# Substitutions in a nanobody against an XRE family regulator

The surface this nanobody (VHH) covers runs from the end of one helix, across a short loop containing a glycine, and onto the face of another helix that mixes polar and hydrophobic side chains. It belongs to the target, a bacterial transcriptional regulator of the XRE family.

Target sequence: MNTRLSVIVGCNIKRHRKKLCLSQEKLAERAGLHRTYIGGVERGERNITLDSLQVIAIALNIAPTKLIMETNNV

Starting nanobody: QVQLVESGGGLVQAGGSLRLSCAASGSSFEPVLAGWYRQAPGKQRELVATISSGGRINYADSVKGRFTISRDNAKNTVYLQMNSLKPEDTAVYYCRHLYWYSDRNYEYWGQGTQVTVSS

Modelled complex:
């Protein structure tokens, strides 16, 4: 596994957000975060805190572990 | 079942202050996220202020520096102190709690309280 965790989390957030047909701004609103925060997180440009990870996961209605797991394993 | 009861709304002159309260009953759990959202006539509901279980606070840009969110966990109550009120703050204010248990979220909203700021 050579992918940075921040990139894995960002990709997972984007994938789950799109399954719910949510914009980045709408997800930020549901997670109680600033409207521009999600974009930076999805691109792997922010060091997300555990608190922010939790509220984003809850806003997506998934367990936080779903955001950490790399989905390309077999 | 969680119930959220808002209080503290009303009519106030521009430049005035109000304090909203949101008391939660039916759960001893701390919400993962609690906060205030508002909806003015003809507009979409928007985030005003939120506080997470970890203590992270976020404000909408339009209220930053004028509004303060706080909580009293012993009373299961979240507060919104609104200072320097403007006519554009006129809206129905809703309390929202978000919980996580049994592998899913649970979202609760209060009934809404009207805030009217006259010029």
């Amino acid at each position: 596994m050579n992918t940075r965790l921040s990139v894995i989390v960002g990709c997972n957030i984007k994938r789950h957000r799109k399954k719910l047909c949510l914009s980045q701004e709408k997800l930020a609103e549901r997670a109680g975060l600033h409207r521009t925060y999600i974009g930076g997180v999805e691109r792997g440009e922010r060091n997300i805190t555990l608190d922010s990870l939790q509220v984003i996961a809850i806003a997506l209605n998934i367990a936080p572990t779903k955001l950490i797991m790399e989905t390309n394993n077999v | 079942q969680v119930q959220l009861v808002e209080s503290g709304g009303g009519l106030v002159q521009a430049g005035g202050s109000l304090r909203l309260s949101c008391a939660a009953s039916g759960s001893s759990f701390e919400p993962v996220l609690a906060g205030w959202y508002r909806q003015a006539p003809g507009k979409q509901r928007e985030l005003v202020a939120t506080i997470s279980s970890g203590g992270r606070i976020n404000y909408a840009d339009s209220v930053k520096g004028r509004f303060t969110i706080s909580r009293d966990n012993a009373k299961n109550t979240v507060y919104l102190q609104m200072n320097s009120l403007k006519p554009e703050d006129t809206a129905v204010y809703y309390c929202r709690h978000l919980y996580w248990y049994s592998d899913r979220n649970y979202e609760y909203w209060g009934q809404g309280t009207q805030v009217t700021v006259s010029s």

Every structure and outcome here is a computed prediction, untested by experiment. Residues are numbered sequentially along each chain, with no antibody numbering scheme.

At the start, the binder's CDR2 forms hydrogen bonds with target G32 and D51, while L98 and W100 of its CDR3 lie against target I58. Binder Y37 and R96 bond to the backbone of target E29 and R30, respectively. Each round modifies the best design so far and is compared with it.

## Round 1: R56K + Y99H

Does the R56K + Y99H variant show enhanced predicted affinity over the starting design?

Result: No, predicted affinity is greatly diminished. Beforehand, binder R56 in CDR2 rests on target L33, and binder Y99 in CDR3 grazes target I58. Lysine keeps the charge but lacks arginine's flat guanidinium group, and histidine offers a smaller ring than tyrosine. The variant cannot be placed reliably on the target, so its contacts cannot show which change matters. Neither is kept.

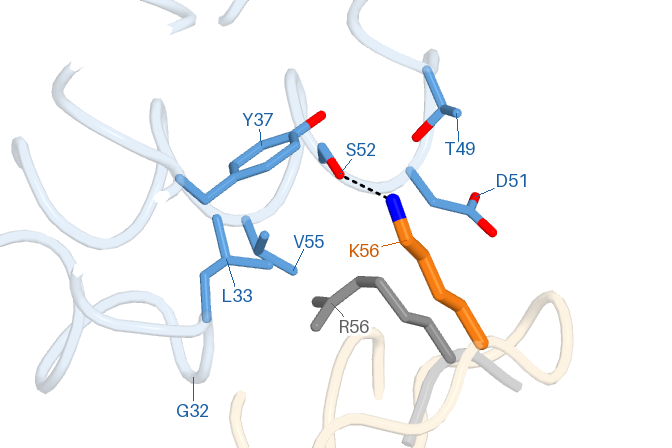
R56K, with the old side chain in gray, the new one in orange and target residues, including L33, T49 and D51, in blue. Each close-up shows one of several predicted models, with close polar atoms joined by dashes; some don't hold up in repeat predictions, and the text doesn't count them.

## Round 2: R56E + Y59N

True or false: R56E + Y59N strengthens predicted binding to the target.

Result: True, predicted binding improves, and both substitutions are carried forward. Where binder R56 leaned on target L33, E56 hydrogen bonds to target T49 and sits against target D51, despite their like charges. Also in CDR2, Y59 had no lasting contact, whereas N59 bonds through its backbone to target H34.

Elsewhere, binder S53 gains a hydrogen bond to target Q54, and binder D61 loses its bond to target H34. The new polar contacts may outweigh the repulsion in this setting, but neither substitution can be credited alone.

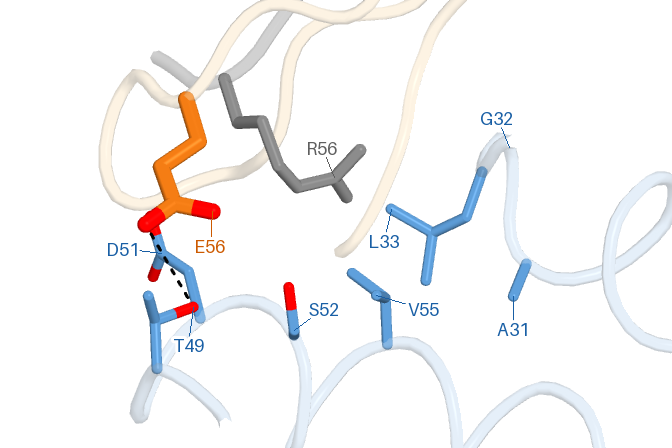
R56E among target residues including L33, T49, D51 and S52.

## Round 3: W100I

If I introduce W100I, does modelled binding go down?

Result: Yes, modelled binding drops. In the binder's CDR3, W100 spreads across target I58, N61, I62 and A63, while isoleucine reaches only target Q54 and I58. Binder V32 also slips off target V55 and I58, and new hydrogen bonds to target H34 do not make up the difference. Both side chains are hydrophobic, so the breadth of the indole ring is probably what suits this patch. W100 stays.

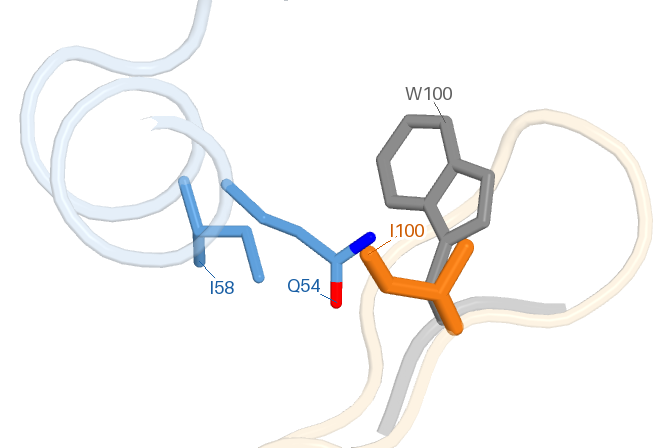
W100I beside target Q54 and I58, with the old binder overlaid on the new pose.

## Round 4: G55P + R104Y

Is G55P + R104Y expected to enhance affinity over the best design so far?

Result: No, expected affinity is sharply diminished, and the pair is dropped. Binder G55 in CDR2 only brushes target D51, as binder R104 in CDR3 does target N61, yet the variant finds no dependable bound arrangement. Such light contacts do not explain the loss. Proline may forbid a backbone shape that glycine allows, although removing the arginine's charge could also contribute.

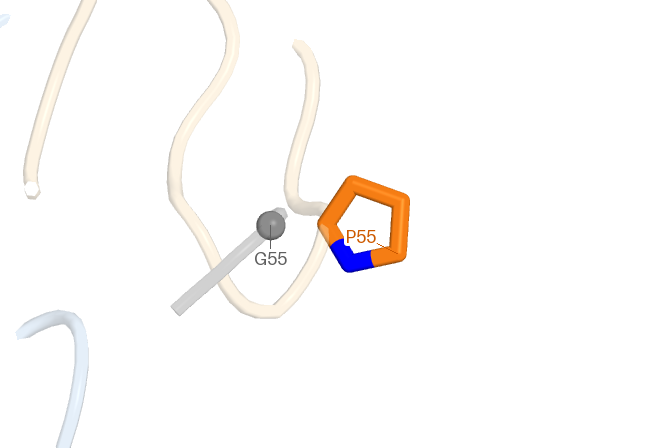
G55P, with no target residue close enough to draw.

## Round 5: S52L

True or false: S52L strengthens computed binding.

Result: True, computed binding improves, and the leucine is kept. Binder S52 in CDR2 hydrogen bonded to target D51. L52 gives up that bond and nestles against both D51 and V55 of the target helix. Covering the hydrophobic valine plausibly repays the lost bond, since a serine hydroxyl can bond about as well with water.

The surroundings adjust too. Binder N58 and D61 gain hydrogen bonds to target H34, binder L33 shifts from target A31 to G32, and binder V32 leaves target V55 and I58.

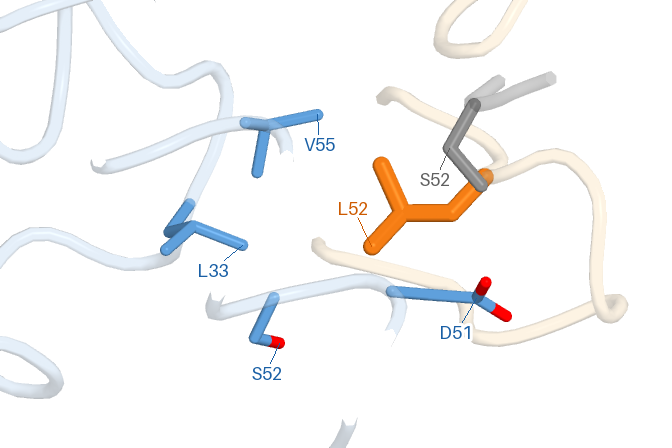
S52L with target L33, D51, S52 and V55.

## Round 6: S53Y + N58S + D103G + N105G

So if I introduce S53Y + N58S + D103G + N105G, does predicted binding go down?

Result: No, it is predicted to go up, and all four are carried forward. In CDR2, Y53 skims target D51 just as serine did, and S58 stays against target L33 but loses the asparagine's bond to the backbone of target H34. In CDR3, position 103 remains free of steady contact, and G105 touches target I58 less than N105 did.

The visible gain is at binder W100, which adds contact with target Q54 and P64. The glycines may let CDR3 seat the tryptophan better, but no substitution is isolated here.

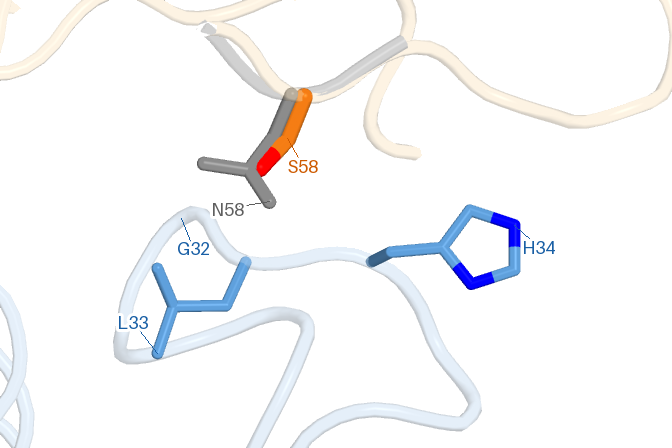
N58S next to target G32, L33 and H34.

## Round 7: L52Y + R96L

Does the L52Y + R96L variant show enhanced modelled affinity?

Result: No, modelled affinity is much diminished, and neither change is kept. Binder L52 had fitted against target D51 and V55, and binder R96 in CDR3 had bonded to the backbone of target R30. The variant yields no trustworthy complex. Tyrosine may be too bulky for position 52, and a leucine side chain at 96 cannot donate a hydrogen bond. Either could account for the loss.

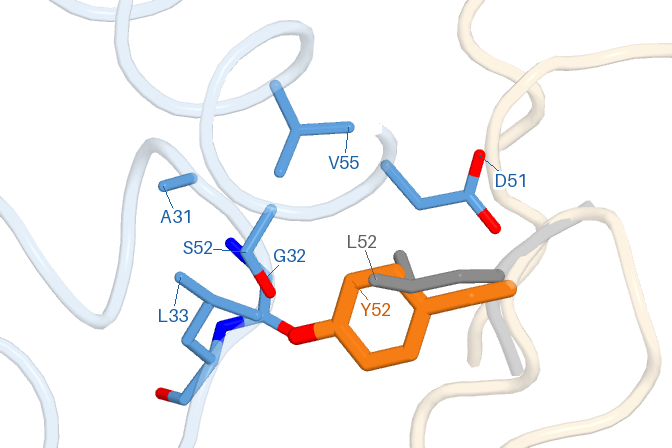
L52Y overlaid on the earlier design's pose, near target residues including L33, D51 and V55.

## Round 8: L52I + G105A

True or false: L52I + G105A is predicted to strengthen binding.

Result: False; predicted binding gets far weaker. Binder I52 keeps the leucine's contacts with target D51 and V55 and adds target L33 and S52, while binder A105 presses closer to target I58 than glycine did. However, the hydrogen bonds from binder G54 to target D51 and from binder E56 to target T49 disappear.

Isoleucine branches next to the backbone and may nudge CDR2 out of position, or alanine may constrain CDR3. Extra packing evidently need not mean a better fit. L52 and G105 stay.

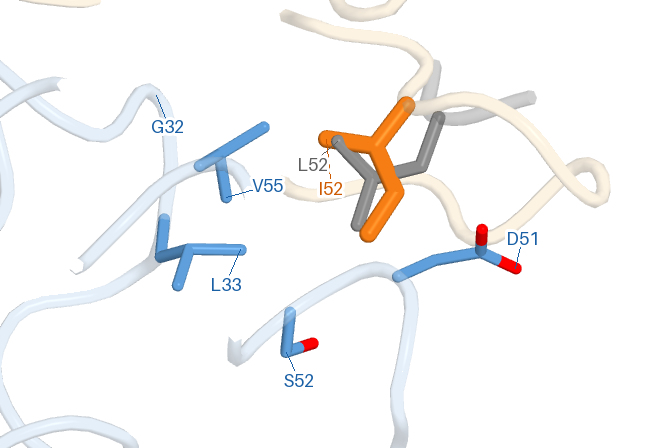
L52I with target G32, L33, D51, S52 and V55.

## Round 9: Y99D

If I introduce Y99D, does computed binding go down?

Result: Yes, computed binding drops, so Y99 stays. Tyrosine and aspartate at this CDR3 position both make only glancing contact with target I58, so the contacts offer no explanation. The ring may support the loop between binder L98 and W100, which would also fit the loss in round 1.

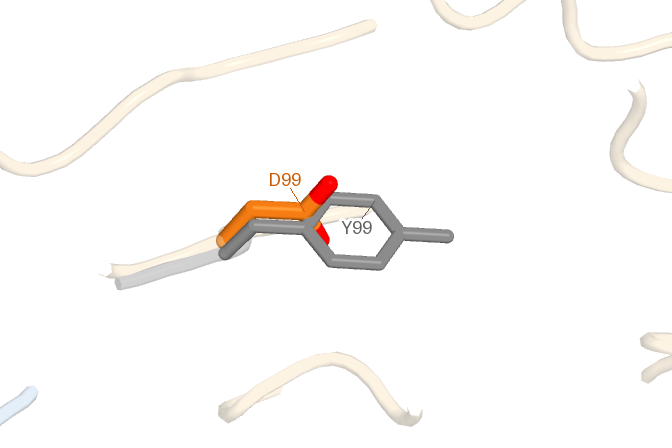
Y99D, with no target residue near enough to appear.

## Round 10: T50S + Y53L + G54T + S58Y

Does T50S + Y53L + G54T + S58Y enhance predicted affinity over the best design so far?

Result: No, predicted affinity is severely diminished, and all four CDR2 changes are discarded. Binder S50 keeps the hydrogen bond to the backbone of target G32 but, lacking threonine's methyl group, no longer fits snugly against it. Binder L53 remains at the fringe of target D51, while binder T54 keeps its backbone bond to D51 and adds packing and further hydrogen bonding there.

Binder Y58 reaches target H34 as well as L33, but binder D61 loses its salt bridge to target R35. The missing methyl, the added bulk and the lost charge pair are all possible causes.

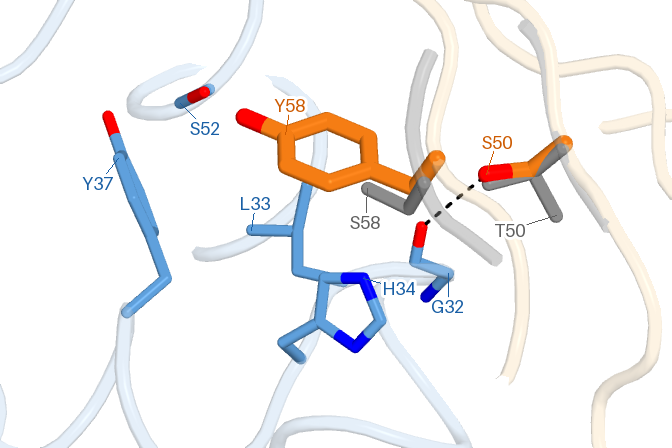
S58Y and T50S with target G32, L33, H34, Y37 and S52.

## Round 11: L33F + S58R + R96F + Y99N

True or false: L33F + S58R + R96F + Y99N strengthens modelled binding.

Result: False; modelled binding gets much weaker, and the set is dropped. Previously, binder L33 in CDR1 lay against target G32 and V55, S58 met target L33, R96 bonded to the backbone of target R30, and Y99 grazed target I58. No credible placement emerges for the variant. Larger residues at binder positions 33 and 58 may crowd the target loop, and the R96 bond and Y99 ring are removed together, so the cause remains open.

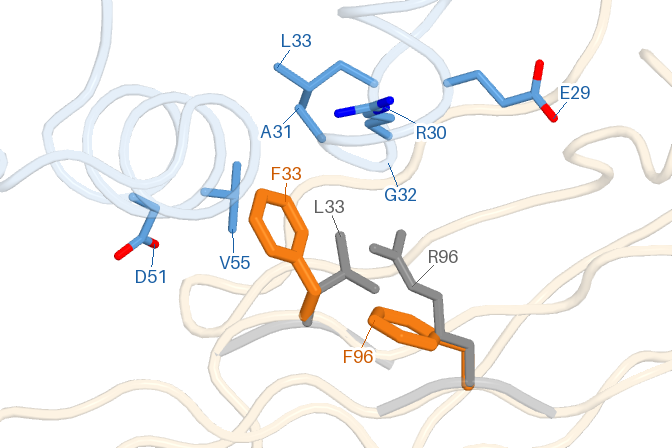
L33F and R96F overlaid on the earlier design's pose, near target residues including R30, G32 and V55.

## Round 12: F29Y

So if I introduce F29Y, is binding expected to go down?

Result: No, it is expected to hold steady. Neither ring at this CDR1 position makes lasting contact with the target, so the added hydroxyl apparently has no partner there. F29 stays.

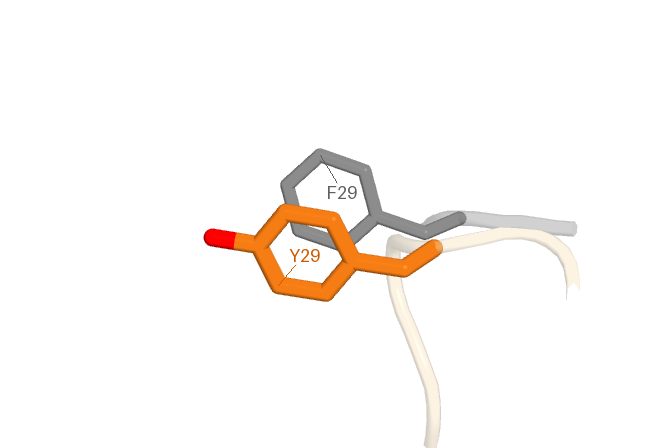
F29Y, with no target residue within drawing range.

## Round 13: Y101I

Does the Y101I variant show enhanced computed affinity?

Result: No, computed affinity is comparable, and Y101 stays. Although it neighbours W100 in CDR3, position 101 has no steady target contact with either side chain. That probably explains why trading a ring for isoleucine is tolerated here but costly in round 3.

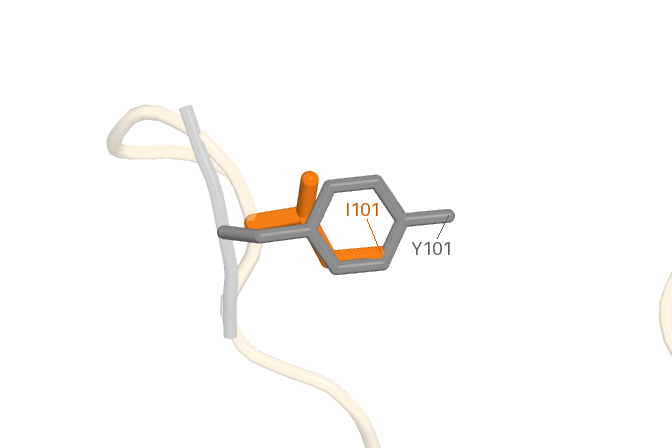
Y101I, with no target residue close enough to show.

## Round 14: Y53H

True or false: Y53H strengthens predicted binding.

Result: False; predicted binding is essentially unchanged. In CDR2, histidine only brushes target D51, as tyrosine does. It could in principle hydrogen bond to that aspartate, but no such bond appears. Y53 stays.

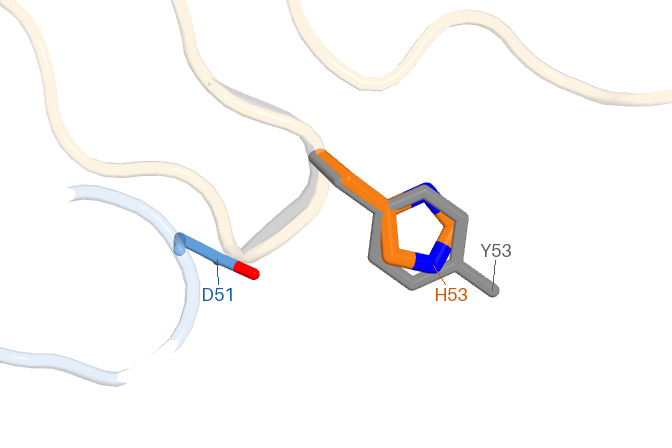
Y53H beside target D51.

## Round 15: F29Y + Y101I

If I introduce F29Y + Y101I together, does modelled binding go down?

Result: No, modelled binding holds steady. Both binder positions lack persistent target contact before and after, and combining these individually neutral substitutions reveals no joint effect. The pair is not adopted.

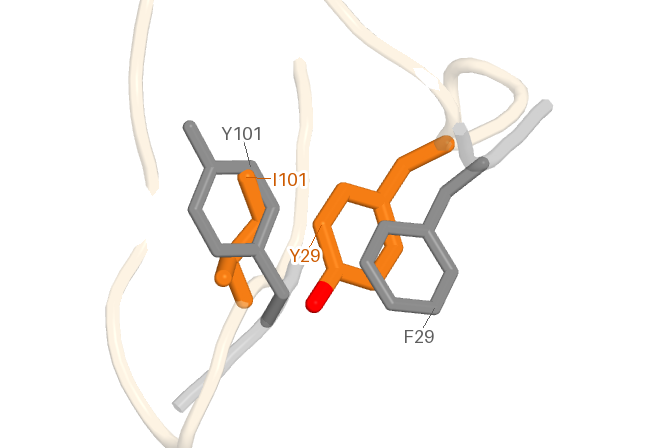
F29Y and Y101I, with no target residue near enough to draw.

## Round 16: Y53N

Is the Y53N variant predicted to show enhanced affinity?

Result: No, predicted affinity is comparable, and Y53 again stays. The small amide skirts target D51 much as the ring does. Binder position 53 therefore seems not to need an aromatic residue, which suggests that the gain in round 6 owes little to that ring.

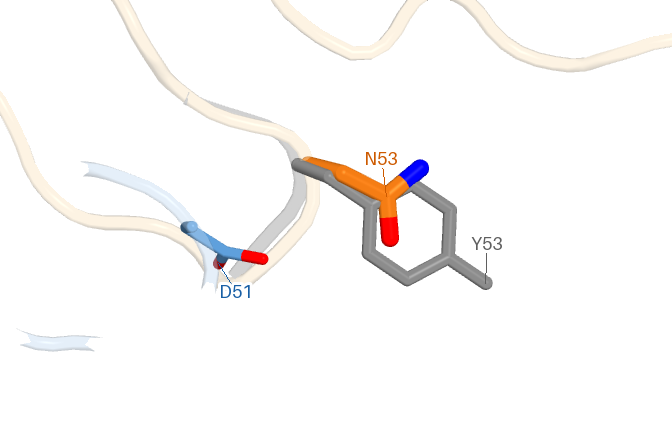
Y53N beside target D51.

## Round 17: E56R + N59Y

True or false: E56R + N59Y strengthens computed binding to the target.

Result: False; computed binding is essentially unchanged, so E56 and N59 stay. Binder E56 hydrogen bonds to target T49 and S52, whereas R56 bonds to target S52 and lies against target Y37. Binder position 59 touches target H34 only lightly either way.

This reverses round 2 without undoing its benefit. Arginine now has different partners than it had at the start, so the value of these substitutions probably depends on the surrounding residues.

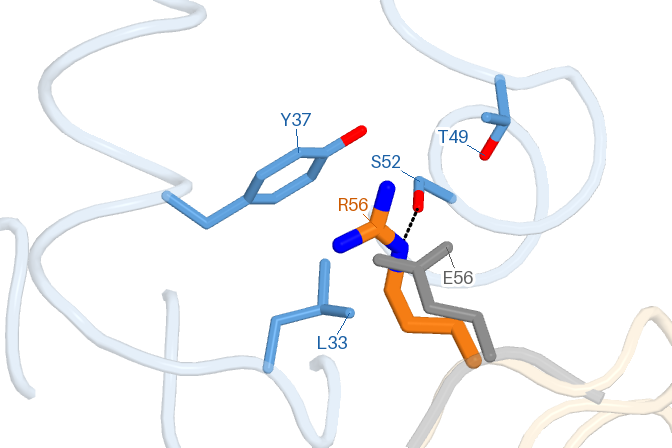
E56R with target L33, Y37, T49 and S52.

## What this target wants from a binder

The best design overall comes from round 6. It carries S52L + S53Y + R56E + N58S + Y59N + D103G + N105G, has a confidently modelled interface and is predicted to bind far better than the start.

Final sequence: QVQLVESGGGLVQAGGSLRLSCAASGSSFEPVLAGWYRQAPGKQRELVATILYGGEISNADSVKGRFTISRDNAKNTVYLQMNSLKPEDTAVYYCRHLYWYSGRGYEYWGQGTQVTVSS

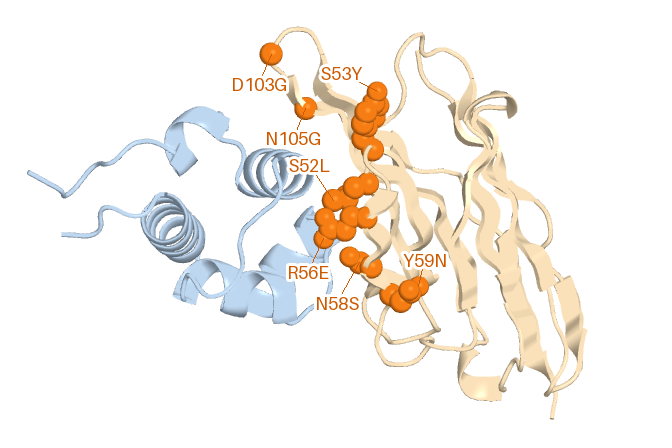
The whole final complex, with the target pale blue, the binder pale orange and side chains that differ from the start as orange spheres.

Along the target helix bearing Q54, V55 and I58, the predictions favor well-fitted hydrophobic side chains. Single substitutions support leucine over serine at binder position 52 and broad tryptophan over isoleucine at 100. Binder V32, L33 and L98 complete that surface.

Around it, the favored design supplies polar partners. Binder Y37, R96 and T50 bond to the backbone of target E29, R30 and G32, respectively. The backbone of binder G54 meets target D51, and acidic binder D61 pairs with target H34 and R35. Binder position 56 can bond to target S52 with glutamate or arginine, and positions 29, 53 and 101 tolerate the single substitutions tried.

The predictions argue for keeping binder Y99, despite its slight contact. With less certainty, because these changes come only in combinations, they also favor avoiding isoleucine or tyrosine at binder position 52, proline at 55, extra bulk at 33, 54, 58 or 105, and the loss of T50 or R96.